# Mutating an antibody Fv against a DUF3427 domain

The target is a DUF3427 domain-containing protein from Candidatus Binatus sp.

Target sequence: MNLKSASEKLKVGEIYSRKSLREIFPTSDATLNTGVFRPKNYSSIWLFVTRKKAPNQPKYVDYLAGKTLHWQGQTSGKSDLMIVEHKSRDLELLLFYREEPKQYADSGFRYLGPVEYVTHNPGHPSSFTLRLKA

Starting Fv, numbered sequentially along each chain: VH: QVQLKQSGAELMKPGASVKISCKATGYTFSKYFTEWVKQRPGHGLEWIGEIFPYFGVTNYNEKFKGKATLTADTSSNTAYMQLSSLTSEDSAVYYCARNNPELGEYIDGSVIDFWGQGTSVTVSS VL: DIQLTQSPASLSASVGETVTITCRASGNIDILLAWYQQKQGKSPQLLVYNTKNLADGVPSRFSGSGSGTQYSLKINSLQPEDFGNYYCQHQSDELLTFGGGTKLELK

Structure prediction before any mutation:
Amino acid sequence: MNLKSASEKLKVGEIYSRKSLREIFPTSDATLNTGVFRPKNYSSIWLFVTRKKAPNQPKYVDYLAGKTLHWQGQTSGKSDLMIVEHKSRDLELLLFYREEPKQYADSGFRYLGPVEYVTHNPGHPSSFTLRLKA
Amino acid sequence: QVQLKQSGAELMKPGASVKISCKATGYTFSKYFTEWVKQRPGHGLEWIGEIFPYFGVTNYNEKFKGKATLTADTSSNTAYMQLSSLTSEDSAVYYCARNNPELGEYIDGSVIDFWGQGTSVTVSS
Amino acid sequence: DIQLTQSPASLSASVGETVTITCRASGNIDILLAWYQQKQGKSPQLLVYNTKNLADGVPSRFSGSGSGTQYSLKINSLQPEDFGNYYCQHQSDELLTFGGGTKLELK
Repeated sequence: MNLKSASEKLKVGEIYSRKSLREIFPTSDATLNTGVFRPKNYSSIWLFVTRKKAPNQPKYVDYLAGKTLHWQGQTSGKSDLMIVEHKSRDLELLLFYREEPKQYADSGFRYLGPVEYVTHNPGHPSSFTLRLKA
Repeated sequence: QVQLKQSGAELMKPGASVKISCKATGYTFSKYFTEWVKQRPGHGLEWIGEIFPYFGVTNYNEKFKGKATLTADTSSNTAYMQLSSLTSEDSAVYYCARNNPELGEYIDGSVIDFWGQGTSVTVSS
Repeated sequence: DIQLTQSPASLSASVGETVTITCRASGNIDILLAWYQQKQGKSPQLLVYNTKNLADGVPSRFSGSGSGTQYSLKINSLQPEDFGNYYCQHQSDELLTFGGGTKLELK
């Protein structure tokens, strides 16, 4: 099956809420309630990242530094292989980023465009290093 | 075709340990989660935990930490579950099963699509 | 942690009848619900995933529905091979949870 590119419907720098994303991508049947989402009929994985510190520590564990995203994956690791293999699977990784849950209206995120897998350290959760393409 | 073949029934004494095998054929074993499920008569299905051999990841139901140990041998495409310090409450049928993320539209919504035939463990007095 | 409550716990029906089994989640599970059939002495088999998608080889007389916290499995025109146990199932990031089961018996 030749699935569509979701990034063609998105503008880098724009703020999207889960509500506005469902209006643009109406073929998705579920409400978005996770940090990792694969929309129906698109060859794409969406990462909803809120900047986050480790418990009881001053440094960030989920954060963007320049073009490099440091991100803790799902606790279970269910998405890890698809993220690692996204290029060979012809999957886009699309970054929606905010620094606090209420930074943008309607609990939205700023769309920063596609990222690429660089490396990870497996664990519960895995620690990913991803890089913005633009 | 996907198949999960489990080792045979076990009759065990209290306090012993048992190791159940689950041999996978028909798919790339190391790139899927293998789930383990307990079924006692009258108690339905209870999730024990899972293993993802490609990255060496195991996840356990907190209830079974210390009771169950999950391992895998990718050279033989076989998952293992060891149960320790057996009691009569461990008497059950134990299933291995494949978790297939490709059936779900959402990565968190992956689903068990194939089950082994089950292994009966009986713990006698 | 999400808990799943199935009803009824048991159900007697005749061949040709239409039955409905329900599964209630303790919180919103966003259609991420599966149904399994387990016949006597056999392992479970996947029937439905993501609320309404039939697994390969499952007859069209089975249908799933629901959203939010309320889900149902409907079996139209029961056949002799449909009697057995039915379980709903949900998976979160940390826990895989089954409903308590529904036993469907021939009347």

All structures and effects on binding here are a model's predictions, and none has been measured.

## The heavy-chain face and light CDR3

What heavy K31S/E35Q/E50T/F55W produces is far weaker predicted binding than the starting design, our working design for now. The mutant has no reliable pose, so we can only consider what it gives up. Heavy K31 forms a salt bridge with target E85, and heavy E50 with target K78, which heavy E35 grazes. All those binder charges disappear, while a bulkier ring replaces heavy F55 against target D80, L81, V84 and H120.

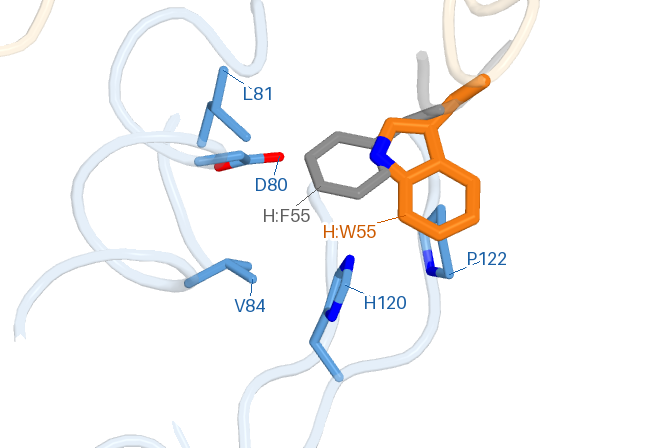
Heavy F55W (old side chain gray, new orange) is overlaid on the earlier pose near target D80, L81, V84 and H120 (blue). The close-ups each come from a single predicted structure, whose polar contacts are dashed; a bond that most other predictions lack is treated as absent in the text.

The next mutant carries heavy F52V/Y54I/Y106M and light D93Q; its predicted affinity roughly matches the working design, which stays. Heavy positions 52 and 54 largely let go of target L81, and heavy 106 moves from target A30 and F37 to T31. Light Q93 keeps hydrogen bonds to target T75 and S76, suggesting that these matter more than aspartate's charge.

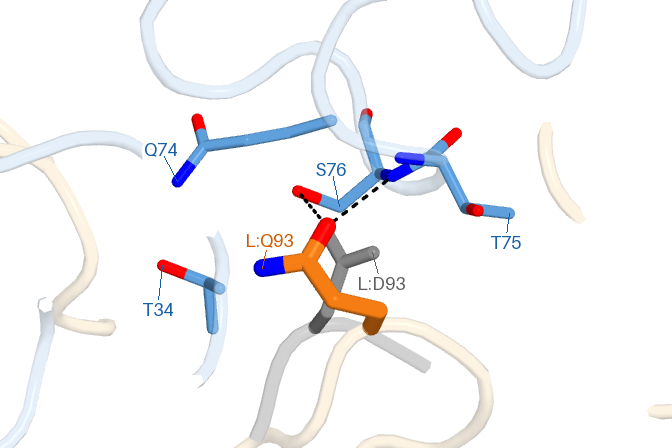
Light D93Q is shown with target Q74, T75 and S76.

With heavy E105Q/Y106K and light Q91K/D93T in place, the binder is predicted to fall far short of the working design. Its placement is uncertain. Heavy E105 lies against target K40 and light Q91 near target K78, so removing an acid and adding lysines may bring repulsion. Threonine may also be too short for the hydrogen bonds of light D93.

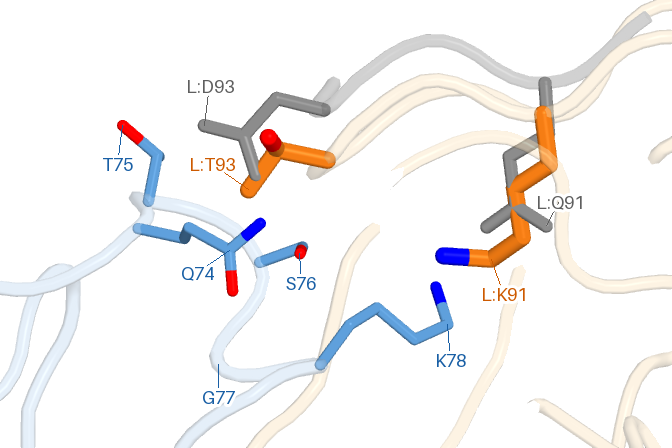
Light D93T/Q91K is overlaid on the earlier pose beside target Q74 to K78.

## Heavy CDR3 and the neighboring loops

What heavy F52L/Y106S with light I31N/N53D does is boost predicted binding, and this becomes the working design. Heavy S106 trades the tyrosine's packing on target A30 and F37 for a hydrogen bond to target T34. Light D53 gains a salt bridge with target K40, and heavy E35 now pairs with target K78. These polar gains plausibly outweigh the packing lost at heavy 52 and light 31, though no single mutation can take the credit.

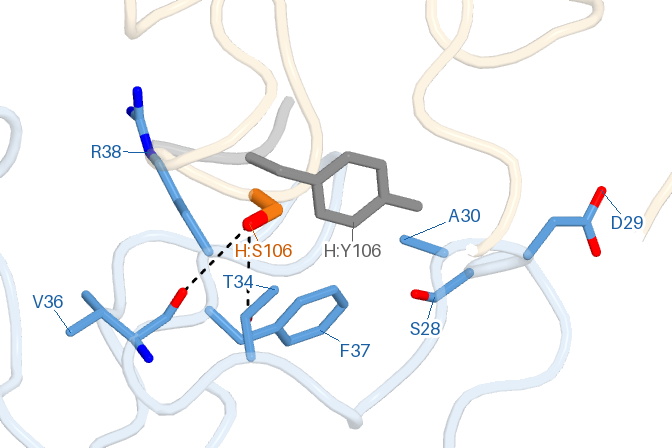
Heavy Y106S is shown with target A30, T34, V36 and F37.

What heavy F55M/T58F/P101A/D108Y produces is much weaker predicted binding. The model cannot place this mutant with confidence. It removes the heavy F55 ring from target D80 and L81, the heavy P101 ring from target M82, and the acid of heavy D108 that hydrogen-bonds to target Q74. Losing proline may also loosen heavy CDR3.

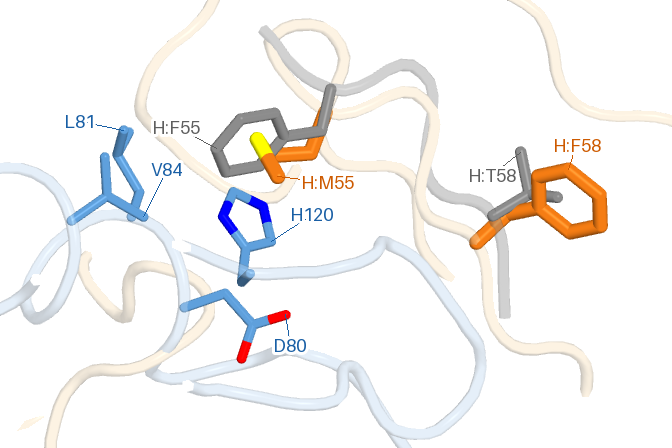
Heavy F55M/T58F is overlaid on the earlier pose near target D80, L81, V84 and H120.

Now take heavy F33V/E105M with light D30G/D93S; predicted affinity drops sharply. Heavy E105 hydrogen-bonds to target S28 and the backbone of D29 and A30, and packs against A30, F37 and K40. Methionine keeps only a backbone bond to target R38, which needs no particular side chain. Heavy V33 loses target G77, light G30 loses the bond to target N33, and light S93 only grazes target S76 and K78.

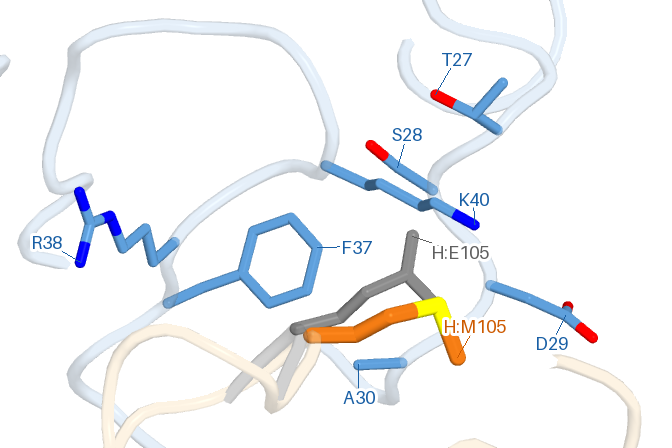
Heavy E105M is shown with target S28, D29, A30, F37, R38 and K40.

## Around the target's Q74 to K78 loop

With heavy E50Q and light N31I/D93F/E94L in place, the binder is expected to underperform the working design badly. No dependable pose emerges. Glutamine cannot preserve the heavy E50 salt bridge with target K78. Light D93 and E94 face the polar stretch around target T75, where hydrophobic replacements would probably leave hydrogen-bonding groups unpartnered.

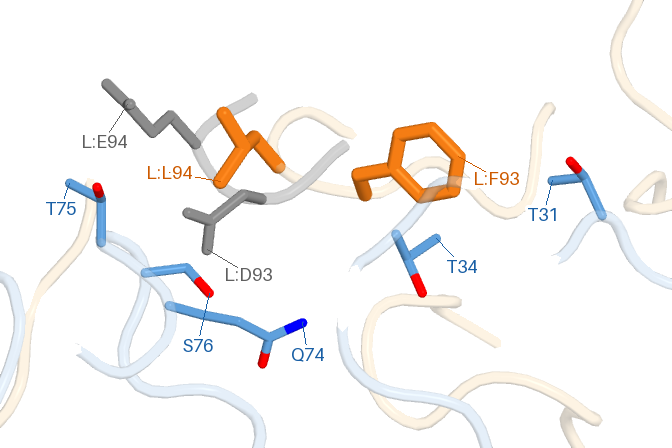
Light D93F/E94L is shown with target Q74, T75 and S76.

What heavy P101L with light K52R/D53W/D93S does is greatly reduce predicted binding. The pose is unresolved. Tryptophan cannot replace the light D53 salt bridge with target K40, and serine again shortens light 93. Arginine at light 52 could still pair with target D29, but leucine at heavy 101 changes the shape offered to target M82.

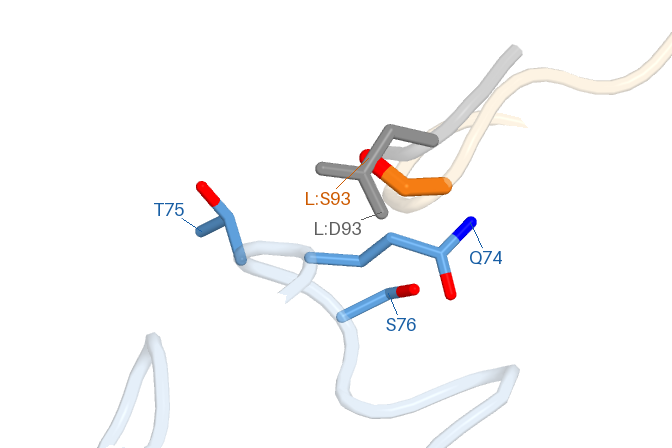
Light D93S is overlaid on the earlier pose beside target Q74, T75 and S76.

## Along the target helix around L81

What heavy K31H/E50V with light D30N/N31G produces is far weaker predicted binding, with no trustworthy pose. Histidine is shorter than lysine and mostly neutral, so it is a poor substitute for heavy K31 reaching across target L81 to E85. Valine removes the heavy E50 charge beside target K78, and the light mutations alter the loop facing target T31 and N33.

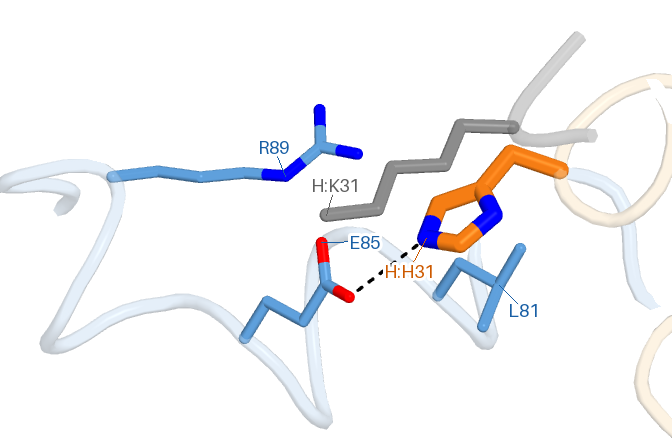
Heavy K31H is shown with target L81, E85 and R89.

Consider heavy F33L/F55L/P101Q with light D53E; predicted affinity falls steeply. The binding geometry is unclear. Heavy F33 covers target G77 and K78, and heavy F55 covers target D80 and L81. Leucine stays hydrophobic but may lack the flat face these surfaces suit. Heavy Q101 puts a polar group by target M82, while light E53 keeps its charge but changes its reach toward target K40.

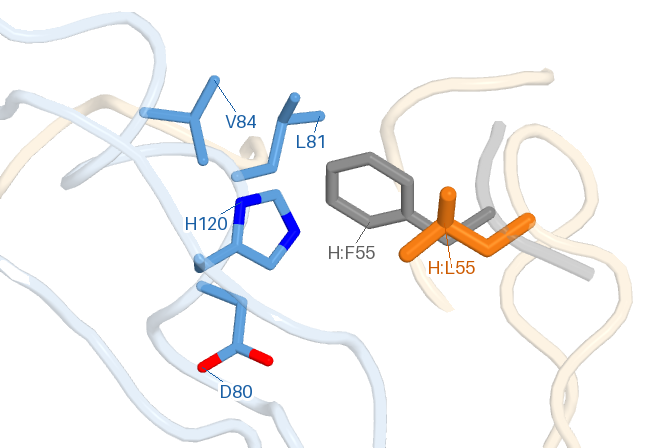
Heavy F55L is overlaid on the earlier pose near target D80, L81, V84 and H120.

With heavy F33S/E50L/Y54F/F55I in place, the binder is predicted to trail the working design by a wide margin. The model settles on no pose. Target K78 loses both the ring of heavy F33 and the charge of heavy E50. Beside target L81, heavy 54 sheds only a hydroxyl, while heavy 55 loses its ring.

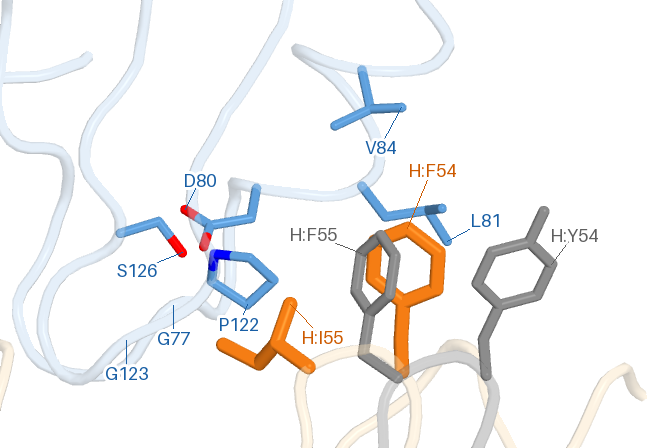
Heavy F55I/Y54F is shown with target G77, D80, L81 and V84.

## Heavy CDR3 and the pocket around target K78

What heavy Y54L/P101K/E105D with light L32I does is cut predicted binding severely. Without a credible pose, the reasons are tentative. Aspartate keeps the charge of heavy E105 but may not reach target S28, D29 and A30. Lysine at heavy 101 puts positive charge by target M82, near the basic R38 and R89.

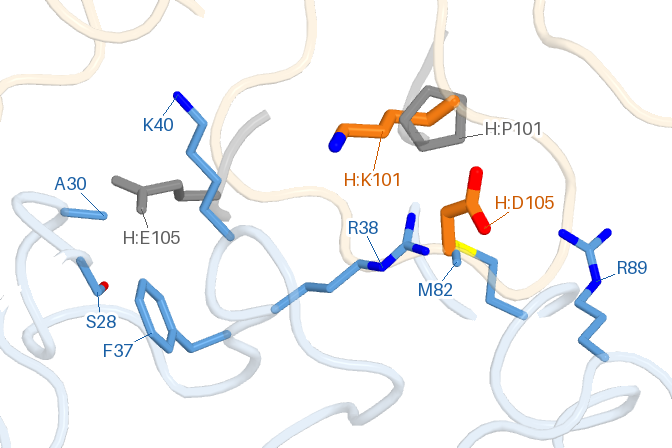
Heavy E105D/P101K is overlaid on the earlier pose near target S28, A30, R38, K40, M82 and R89.

What heavy E50Q/Y54I/N59T/S110P produces is much weaker predicted binding, and an uncertain pose. Heavy Y54I appeared earlier in a mutant that held level, so suspicion falls more on the others. Heavy E50 again loses its charge beside target K78. Threonine may miss the heavy N59 hydrogen bond to the target S76 backbone, and proline could reshape heavy CDR3.

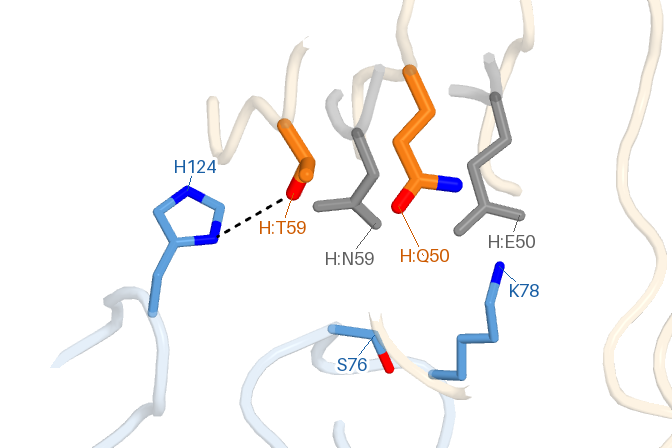
Heavy N59T/E50Q is shown with target S76, K78 and H124.

The next mutant has heavy V57T/I107L and light L32H/T51A; predicted affinity rises, making it the working design. Light H32 hydrogen-bonds to target D29, where leucine had no lasting contact. Heavy L107 leaves target K78 but stays against V36, S79 and M82, and heavy F55 regains target H120. Heavy T57 and light A51 contribute little directly, so the new hydrogen bond and adjusted packing are the likelier causes.

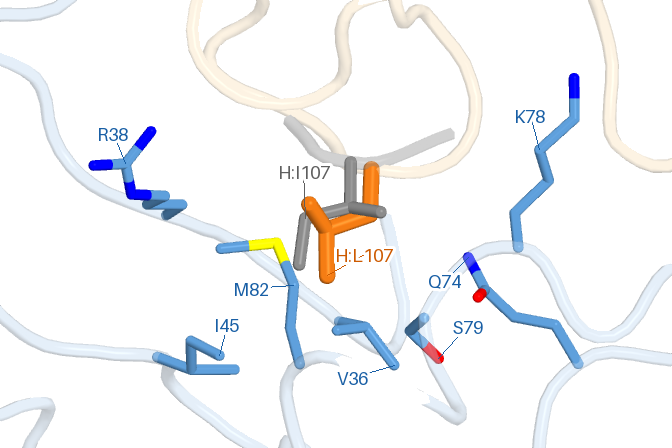
Heavy I107L is shown with target V36, R38, I45, K78, S79 and M82.

With heavy N99D/E102D/G104V and light K52N in place, the binder is predicted to outbind the working design, and it takes over that role. Heavy D99 turns a glancing contact with target K78 into a salt bridge, joining heavy E35 and E50 around that lysine. Shortening heavy 102 switches its salt bridge from target R89 to R38, and heavy L107 gains a backbone hydrogen bond to target V36. Heavy V104 and light N52 make no sustained contact, so charge pairing is the more plausible explanation.

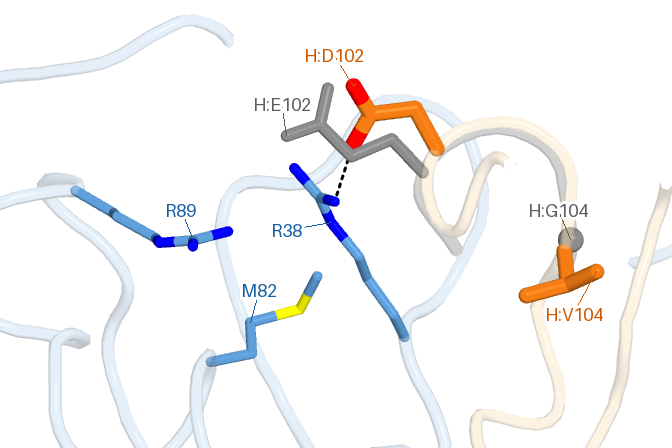
Heavy E102D/G104V is shown with target R38, M82 and R89.

## The rim of the interface

What heavy F55Y/S106T/D108N with light D93G does is reduce predicted binding drastically. Despite adding only a hydroxyl, heavy Y55 retains just target L81, losing D80, V84 and H120. Heavy T106 loses the hydrogen bond to target T34, and light G93 loses those to target S76. Heavy N108 picks up a bond to target S76, apparently too little to compensate.

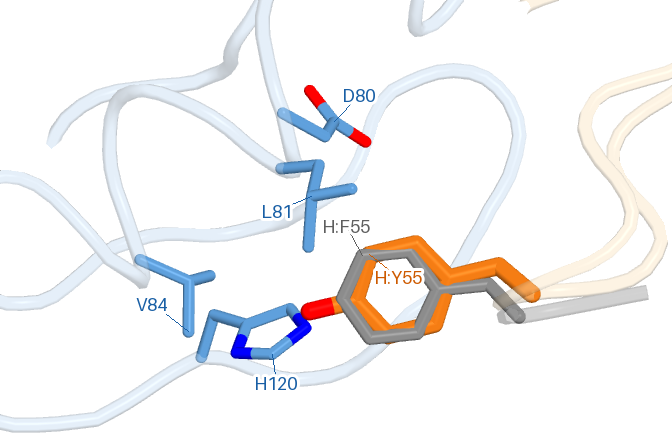
Heavy F55Y is shown with target D80, L81, V84 and H120.

What heavy N59R/D102E/E105N with light D30M produces is far weaker predicted binding. Heavy R59 gives up the bond to the target S76 backbone and brings positive charge close to target K78. Heavy E102 swings back to target R89. Heavy N105 bonds to target D29 but loses T27, S28 and F37. Light M30 relieves a like-charge approach to target D29, at the cost of a hydrogen bond to target T31.

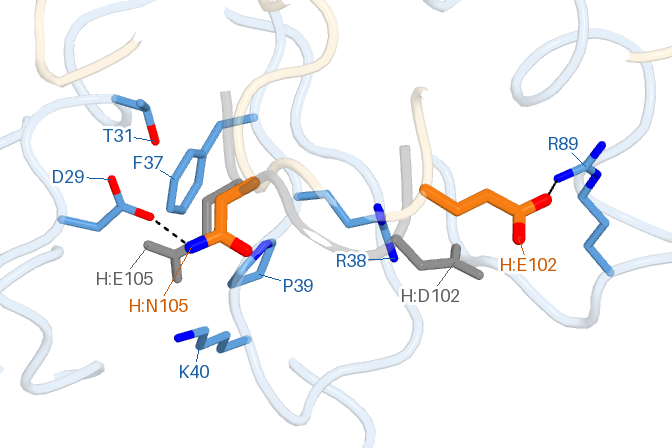
Heavy E105N/D102E is shown with target D29, F37, R38, K40 and R89.

## What this target wants

The best design carries heavy F52L/V57T/N99D/E102D/G104V/Y106S/I107L and light I31N/L32H/T51A/K52N/N53D. It is predicted to bind far better than the start, with a confidently modelled interface.

Final Fv: VH: QVQLKQSGAELMKPGASVKISCKATGYTFSKYFTEWVKQRPGHGLEWIGEILPYFGTTNYNEKFKGKATLTADTSSNTAYMQLSSLTSEDSAVYYCARDNPDLVESLDGSVIDFWGQGTSVTVSS VL: DIQLTQSPASLSASVGETVTITCRASGNIDNHLAWYQQKQGKSPQLLVYNANDLADGVPSRFSGSGSGTQYSLKINSLQPEDFGNYYCQHQSDELLTFGGGTKLELK

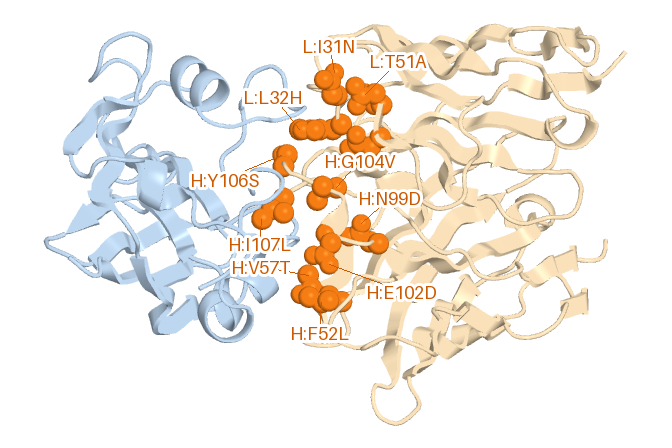
The final complex shows the target in pale blue, the binder in pale orange and the mutated side chains as orange spheres.

Because mutations always come in groups, each position's role is an inference. The predictions favor acids facing the target's basic residues: heavy E35, E50 and D99 around target K78, heavy D102 at target R38, and light D53 at target K40. Heavy K31 supplies the opposite pairing with target E85.

For packing, they favor phenylalanine at heavy 33 over target G77 and K78, and at heavy 55 along the helix around target L81. Heavy P101 and an aliphatic residue at heavy 107 suit target M82. Heavy 52 and 54 seem more forgiving.

The target's loops favor hydrogen-bonding side chains of the right reach: heavy E105 at target T27 and S28, heavy S106 at target T34, light H32 at target D29, and heavy N59 with aspartate or perhaps glutamine at light 93 for target S76.

The predictions argue against neutralizing heavy E50, adding positive charge near target K78, or making light 93 tiny or hydrophobic. They also discourage replacing heavy F33, F55, P101 or E105, even with a close chemical relative.